# A helical minibinder against ribosomal protein uL6

An arginine projects from a strand of the target, next to a loop in which a valine lies between two glycines. It offers a binder both a positive charge to pair with and a long side chain to lean against. The target was large ribosomal subunit protein uL6 from *Fructilactobacillus sanfranciscensis*, and the binder was a helical protein of 94 residues.

Target sequence: MSRIGYKTIVIPEGVTVTRDEDVITVKGPKGELSETFSPDVAMNVNGNEINFEPTGKYDNKMCALHGTQRANLANMIEGVEKGFNKTLKLVGVGYRTQLKGSDLILNVGYSNPVDVKVPEDIDVKVPDNTTIEIAGINKQHVGDFAAKVREIRSPEPYKGKGIRYENEHITLREGKTGK

Starting binder: DRLEELADRLQAAIERAARAPDGPEGDRRAVEVLERMADLGWALMEEDDPRARALGKRFIRAVNRLDELAEEGERGVRELVERQGEELLREFRQ

Structure prediction before any mutation:
């Protein structure tokens, strides 16, 4: 854990990192992110290399902050360079989804369709009626939205009906007497 | 148009289900009817006409209820799928 904070970040081609006081801005082909970083961990830029150095006592609190700030900048760089994505699948008879403007509409076994507002920084595509592609430059926002959609109808344990990640393994239970 | 094409697909699925023997093939054909009902119902929900959207909701609710009955092991669900599919399709074409 403490060693992660010291690991050098190499800025990839096409990405720029700038600092105005405690606000760090990262720009790349996919967009721009800005976040406020703690001054308790110094950010040193030398060419295309970035190192984070603690400015005080290296206790457990500083160690966690040191690693967290390095990881956060690394995610911002990856986000604006390559982006993050998650793909969800609908499994169940008659389950359908579509995108209508900024609303993701789901028919997943409830009496009425469920409408989900897509956040402004998230790009959603529905390449067929049972697949949801979620993309964005903010790693946490992509993960949070994907999890929110999955929880609308989590996979049930007997037939696996529900919304799942495309690579998700669902362990099925053996049914008792058909119910 | 698109709705009529989906209705034609539903009609064909119902006809295939009616001809299928009892057992796994018949069950698969009944599922096909449910899927075509969902396709048409979903497309109807996209329409501006409130009567079309109401009919679309009826398709979707029927699919959900029939699938639930099949999961519960109810007898005669295959016949009920065919009858409900025919009834709703008839209403669409009026």
């Amino acid at each position: 854990m403490s060693r992660i904070g010291y690991k050098t970040i190499v800025i990839p081609e096409g990405v720029t990192v700038t600092r105005d006081e405690d606000v760090i801005t990262v720009k790349g082909p996919k967009g721009e992110l800005s976040e406020t970083f703690s001054p308790d961990v110094a950010m040193n830029v030398n060419g295309n290399e970035i190192n984070f150095e603690p400015t005080g006592k290296y206790d457990n609190k500083m160690c966690a902050l040191h690693g967290t700030q390095r990881a956060n900048l690394a995610n911002m760089i990856e986000g604006v360079e390559k982006g993050f994505n998650k793909t969800l699948k609908l499994v169940g008879v008659g389950y359908r989804t579509q995108l209508k403007g900024s609303d993701l509409i789901l028919n997943v076994g409830y009496s009425n369709p469920v409408d989900v507002k897509v956040p402004e920084d998230i790009d959603v595509k529905v390449p067929d009626n049972t697949t949801i592609e979620i993309a964005g430059i903010n790693k946490q926002h992509v993960g949070d939205f994907a999890a929110k959609v999955r929880e609308i109808r989590s996979p049930e344990p007997y037939k696996g009906k529900g919304i799942r990640y495309e690579n998700e393994h669902i362990t099925l239970r053996e049914g008792k007497t058909g119910k | 148009d698109r709705l009529e094409e989906l209705a034609d697909r539903l009609q064909a699925a119902i006809e295939r289900a009616a001809r299928a023997p009892d057992g796994p093939e018949g069950d698969r054909r009944a599922v096909e009817v449910l899927e075509r009902m969902a396709d048409l119902g979903w497309a109807l929900m996209e329409e501006d006409d409130p009567r079309a959207r109401a009919l679309g909701k009826r398709f979707i609710r029927a699919v959900n209820r029939l699938d639930e009955l099949a999961e519960e092991g109810e007898r005669g669900v295959r016949e009920l799928v065919e009858r409900q599919g025919e009834e709703l399709l008839r209403e669409f074409r009026q």

In the starting model, binder helix 2 met this arginine, Arg96, with Glu35, Asp39 and Trp42, while helix 3 lay against nearby loops. All structures and effects on binding described here were computed predictions, not measurements.

Each mutant was made from the working design, meaning the best one found up to that point. Residues named here with numbers of 92 and above belong to the target, and the rest to the binder.

## 1. Leu34Glu + Ala38Pro + Arg61His

On helix 2, Leu34 rested against target Val93 and Ala38 against Gly94, while Arg61 on helix 3 grazed Ser111 and Asn112. The mutant's predicted interaction lost much strength against the working design. No reliable placement on the target emerged. Proline may have distorted the helix, and glutamate is a poor partner for valine, but neither was tested alone.

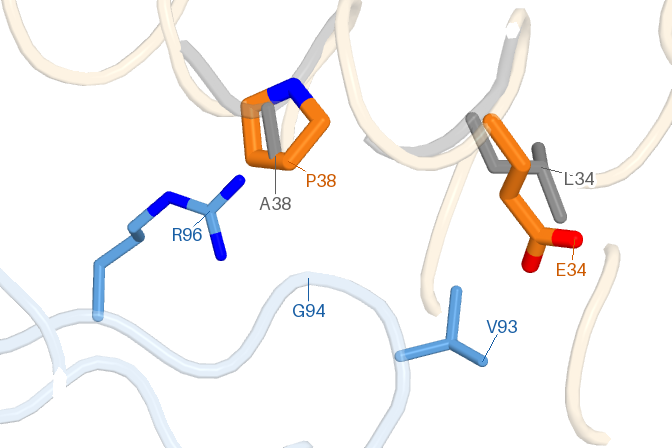
Ala38Pro and Leu34Glu overlaid on the earlier pose, with old side chains gray, new ones orange, and target Val93, Gly94 and Arg96 blue. Throughout, dashed lines are the polar contacts of just the one model drawn; the text counts only contacts that most of the models share.

## 2. Leu34Ser + Glu35Phe + Glu72Arg

Leu34 and Glu35 both touched target Val93. Glu35 also formed a salt bridge with Arg96 and hydrogen bonds to Gly94 and Arg96, whereas Glu72 on helix 3 had no lasting partner. Predicted binding trailed far behind that of the working design. The binder's position became uncertain, plausibly because serine offers little nonpolar surface and phenylalanine cannot form a salt bridge.

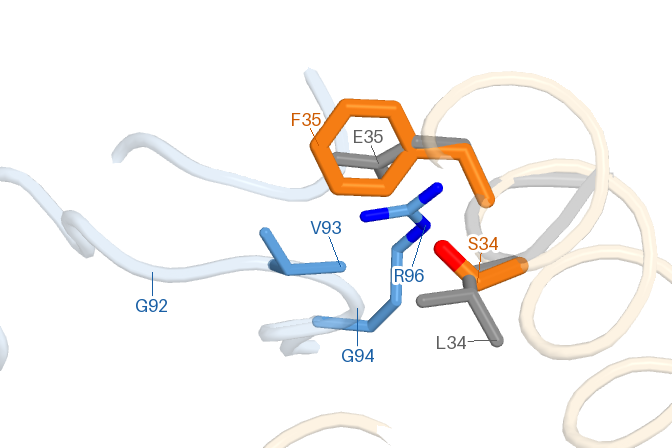
Glu35Phe and Leu34Ser overlaid on the earlier pose, beside target Val93, Gly94 and Arg96.

## 3. Glu35Phe + Asn64Gln + Asp67His

Glu35 paired with target Arg96. On helix 3, Asn64 contacted Gly109 and Tyr110, and Asp67 touched Val93 and paired with Lys161. Under these mutations, the interface was expected to become much weaker. The model found no convincing pose, perhaps because two salt-bridging carboxylates had gone at once.

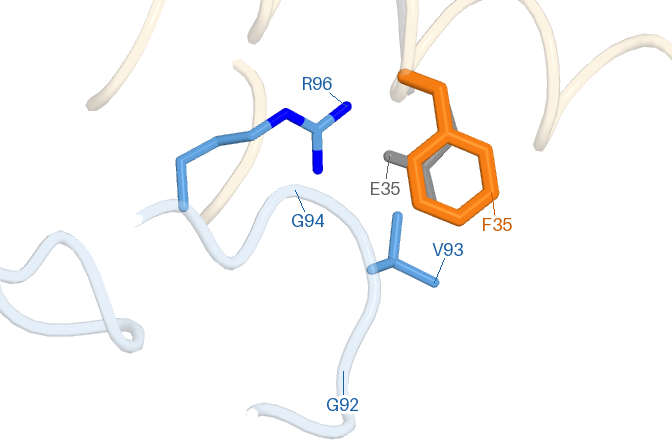
Glu35Phe superimposed on the earlier pose, near target Val93, Gly94 and Arg96.

## 4. Asn64Lys

Asn64 lay against target Gly109 and hydrogen-bonded to the backbone of Tyr110. The modelled interaction lost strength against the working design. Losing the amide's hydrogen bond may have been costly in this setting, although the pose was too uncertain to show what lysine did instead.

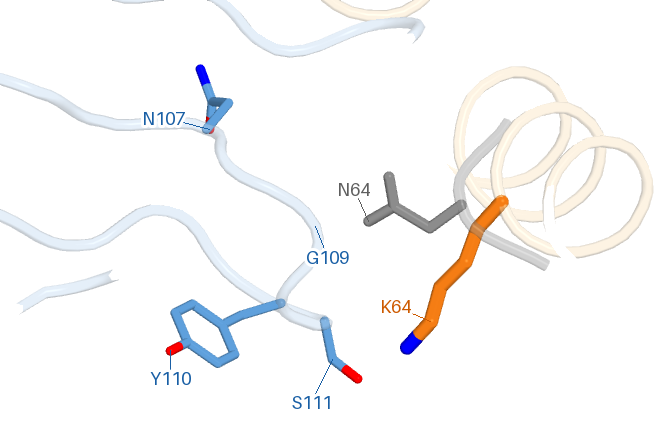
Asn64Lys with target Asn107, Gly109, Tyr110 and Ser111.

## 5. Glu35Met + Trp42Leu

Glu35 paired with target Arg96, and Trp42 spread across Arg96, Thr97, Gln98, Ile105, Asn107 and Pro113. Computed binding fell far short of the working design's, and no dependable complex resulted. Leucine probably could not cover the strands as the broad indole ring had, and methionine lacks glutamate's charge. Either loss could have been responsible.

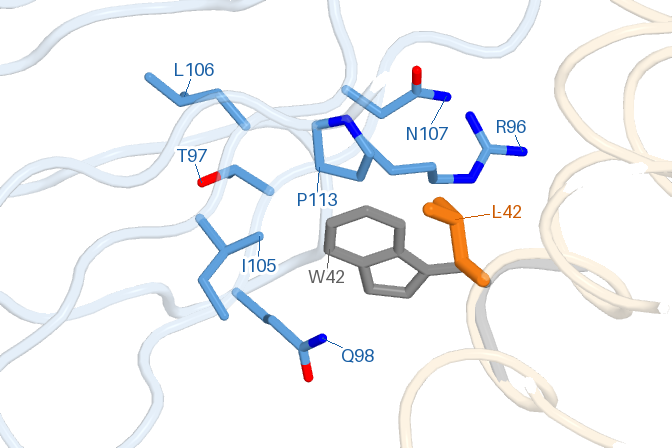
Trp42Leu overlaid on the earlier pose, among target Arg96, Gln98, Ile105, Asn107 and Pro113.

## 6. Leu34Val + Ala38Tyr + Glu72Lys

Leu34 and Ala38 sat against target Val93 and Gly94, respectively, and Glu72 made no steady contact. With these mutations, the predicted interface became much weaker. The binding mode was unresolved. A glycine lets a helix approach closely, so there may have been no room for tyrosine opposite it.

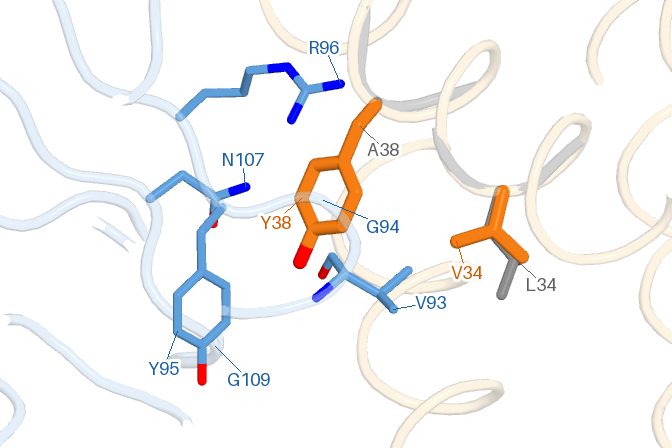
Ala38Tyr and Leu34Val placed on the earlier pose, near target Val93, Gly94, Tyr95 and Arg96.

## 7. Glu71Gln + Glu72Ser

Glu71 on helix 3 formed a salt bridge with target Lys161, while its neighbour Glu72 was unengaged. The predicted interaction kept about the strength of the working design, and the mutations were not retained. Gln71 only brushed Lys159 and Lys161, Ser72 found no partner, and binder Glu46 lost contact with Gln98. The bridge thus seemed dispensable, possibly because Asp67 also paired with Lys161.

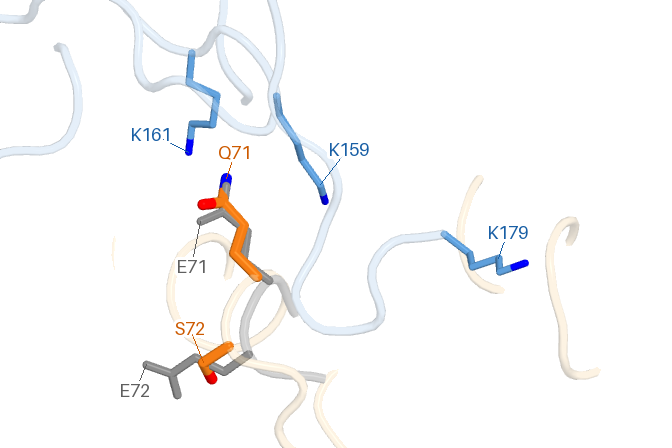
Glu71Gln and Glu72Ser with target Lys159, Lys161 and Lys179.

## 8. Glu72Arg

Glu72 had no persistent contact with the target. After this charge reversal, predicted binding resembled that of the working design, which stayed in place. Arg72 was equally unengaged, suggesting that the damage in mutant 2 came from positions 34 and 35, singly or together.

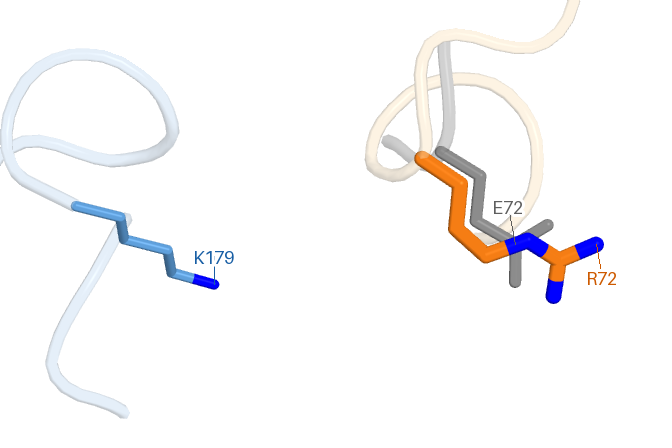
Glu72Arg with target Lys179.

## 9. Gln84Tyr

Gln84 lay on helix 4, away from the target. Under Gln84Tyr, the modelled interface became neither appreciably stronger nor weaker, and the mutation was set aside. Tyrosine did not reach the target either, which probably explains the indifference, although binder Trp42 lost its packing with Thr97 and Glu46 with Gln98.

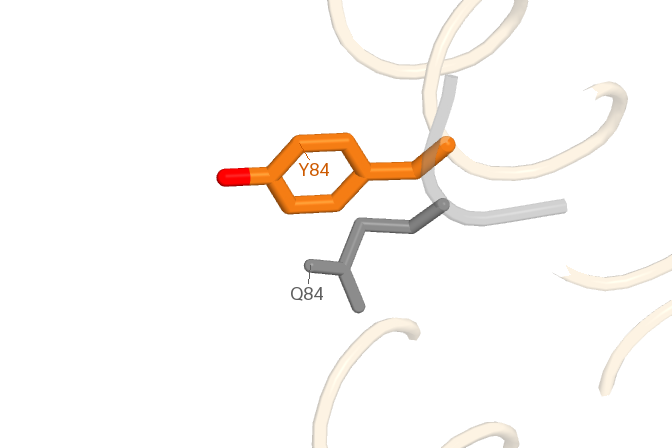
Gln84Tyr, with no target residue near enough to be drawn.

## 10. Val31Trp + Leu34Tyr + Asp67Tyr

All three original residues met target Val93, Val31 only marginally, and Asp67 also paired with Lys161. The computed interaction lost a great deal of strength against the working design. No trustworthy pose remained. Three aromatic rings may have overcrowded the valine, and the loss of a carboxylate could have added to the cost.

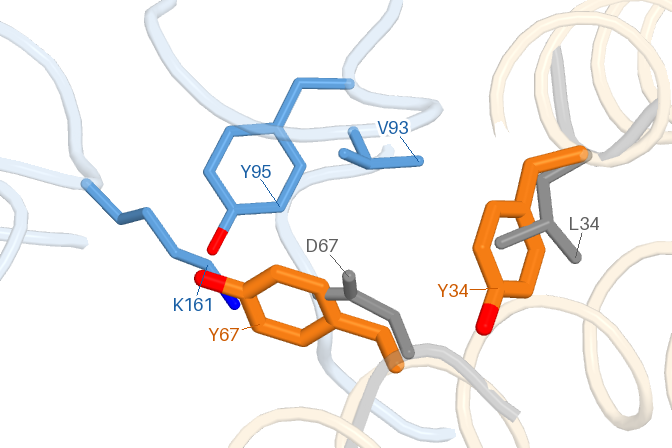
Asp67Tyr and Leu34Tyr overlaid on the earlier pose, with target Val93, Tyr95 and Lys161.

## 11. Leu34Asn + Glu71Tyr

Leu34 covered target Val93, and Glu71 paired with Lys161. Predicted binding lagged far behind that of the working design, and the binder could not be placed with confidence. Since mutant 7 had tolerated losing the Glu71 bridge, suspicion fell on the polar asparagine facing the valine, though tyrosine's bulk could not be excluded.

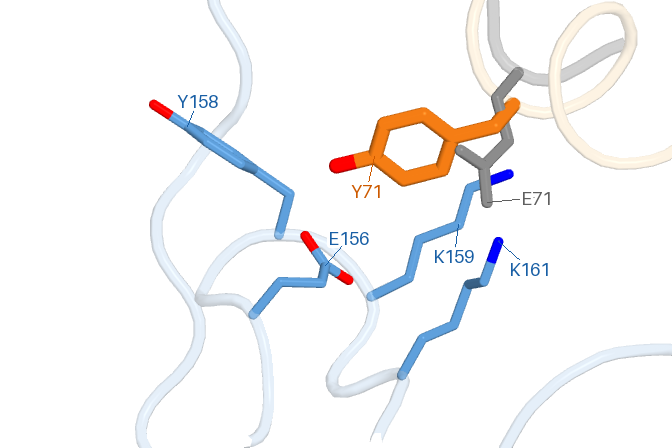
Glu71Tyr superimposed on the earlier pose, near target Glu156, Tyr158, Lys159 and Lys161.

## 12. Ile60Met + Arg65Leu + Glu79Arg

Ile60 on helix 3 scarcely reached target Asn107. Arg65 on the same helix and Glu79 on helix 4 made no steady contact. Under these mutations, the interface was predicted to become much stronger, and all three entered the working design.

Met60 settled against Asn107, and binder Trp42 gained a hydrogen bond to the Thr97 backbone. Methionine's longer, flexible chain plausibly closed a gap that branched isoleucine had left. Leu65 and Arg79 stayed off the target, but may have contributed indirectly.

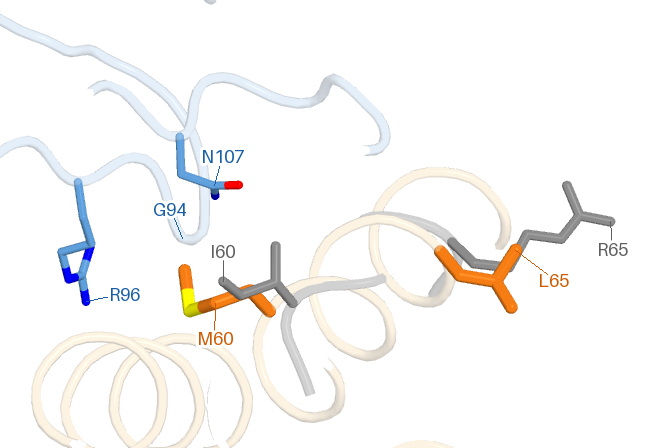
Ile60Met and Arg65Leu with target Gly94, Arg96 and Asn107.

## 13. Glu35Lys + Glu71Arg

Glu35 and Glu71 formed salt bridges with target Arg96 and Lys161, respectively. The mutant's predicted interaction lost much of the working design's strength. The model gave no settled pose, probably because both attractions had become repulsions between positive charges.

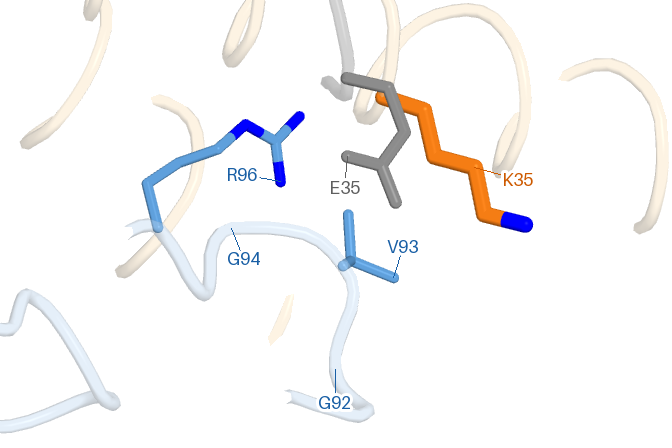
Glu35Lys with target Gly92, Val93, Gly94 and Arg96.

## 14. Glu46Phe

Glu46, one turn along helix 2 from Trp42, leaned on target Gln98. Predicted binding surpassed that of the working design, and the mutation was carried forward. Phe46 kept the Gln98 contact and also reached Lys100 and Ile105. The ring likely suited the nonpolar surface of the isoleucine and the methylene groups of the other two side chains better than a carboxylate had.

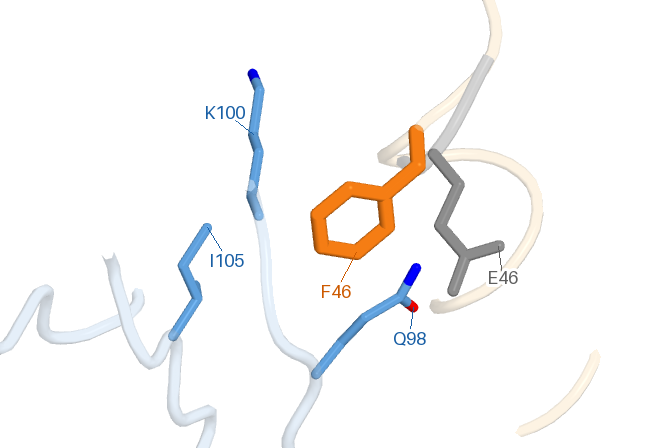
Glu46Phe with target Gln98, Lys100 and Ile105.

## 15. Asn64Lys + Glu72Arg

Asn64 now touched target Gly109 without its original hydrogen bond to Tyr110, and Glu72 remained free. Under this pair, the computed interface became stronger, and both mutations joined the working design.

Lys64 lay along Gly109 and Tyr110, while Arg72 had no stable partner. In the starting binder, Asn64Lys alone had been unfavorable and Glu72Arg neutral. With no hydrogen bond left to lose, lysine may now have simply added packing, although an effect of the pairing itself was also possible.

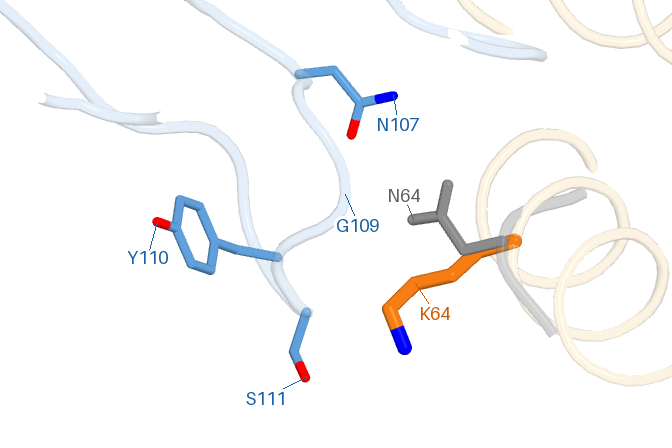
Asn64Lys beside target Asn107, Gly109, Tyr110 and Ser111.

## 16. Ala38Val

Ala38 fitted against target Gly94. The modelled interaction lost strength sharply against the working design. Val38 touched both Gly94 and Arg96, but binder Glu35 lost contact with Val93, and Trp42 lost its Thr97 hydrogen bond and its packing with Pro113. The two extra methyl groups apparently wedged helix 2 out of its close fit.

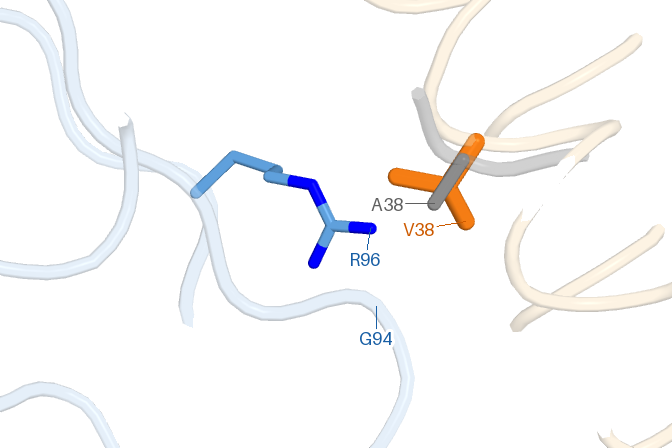
Ala38Val with target Gly94 and Arg96.

## 17. Leu34Ile + Val63Asn

Leu34 pressed against target Val93, and Val63 on helix 3 skimmed Val93 and Gly94. Predicted binding fell far below that of the working design. Ile34 still met Val93, but Asn63 made no lasting contact. Binder Val31 gained packing with Val93 and Ala38 with Arg96, while Asp67 lost its contact with Val93. These shifts did not readily explain so large a decline. Altered branching or the new polar group may have disturbed the packing between the helices.

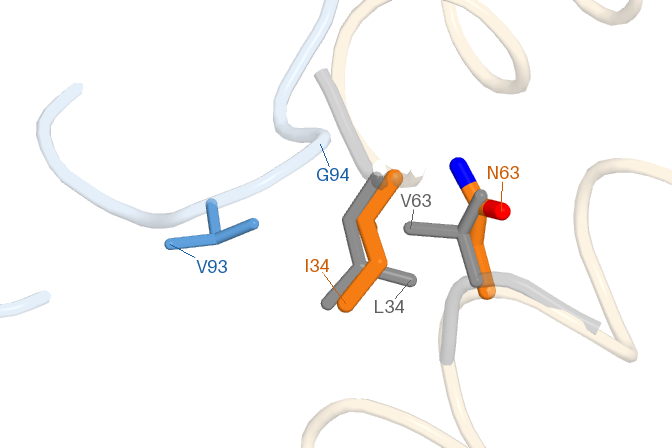
Leu34Ile and Val63Asn with target Val93 and Gly94.

## The resulting design

The best design was mutant 15, which carried Glu46Phe + Ile60Met + Asn64Lys + Arg65Leu + Glu72Arg + Glu79Arg. It was predicted to bind far better than the starting binder, and its interface was modelled with confidence.

Final sequence: DRLEELADRLQAAIERAARAPDGPEGDRRAVEVLERMADLGWALMFEDDPRARALGKRFMRAVKLLDELAERGERGVRRLVERQGEELLREFRQ

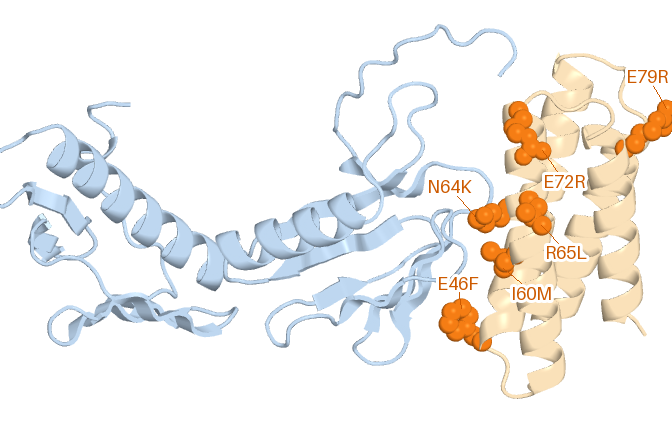
The whole final complex, with the target pale blue, the binder pale orange and the side chains that differ from the start as orange spheres.

## What this target wants from a binder

The predictions favored a closely fitted helix 2, with leucine at 34 against target Val93, a small alanine at 38 over Gly94, and tryptophan at 42 across the strands. Acidic residues at 35 and 39 paired with Arg96. Of these positions, only 38 was tested in isolation, and 39 was never varied.

Around that core, they favored wider packing: phenylalanine at 46 against target Gln98 and Ile105 and, in the company of other mutations, methionine at 60 against Asn107 and lysine at 64 along Gly109 and Tyr110. Binder Asp67 and Glu71 shared Lys161, though the Glu71 bridge appeared optional. Positions 72 and 84 seemed tolerant.

The models argued against added bulk at 38, polar or aromatic replacements around target Val93, shrinking Trp42, and removing or reversing the charge at 35. Most of that evidence came from combined mutations, and as Asn64Lys showed, a predicted preference could change with the rest of the binder.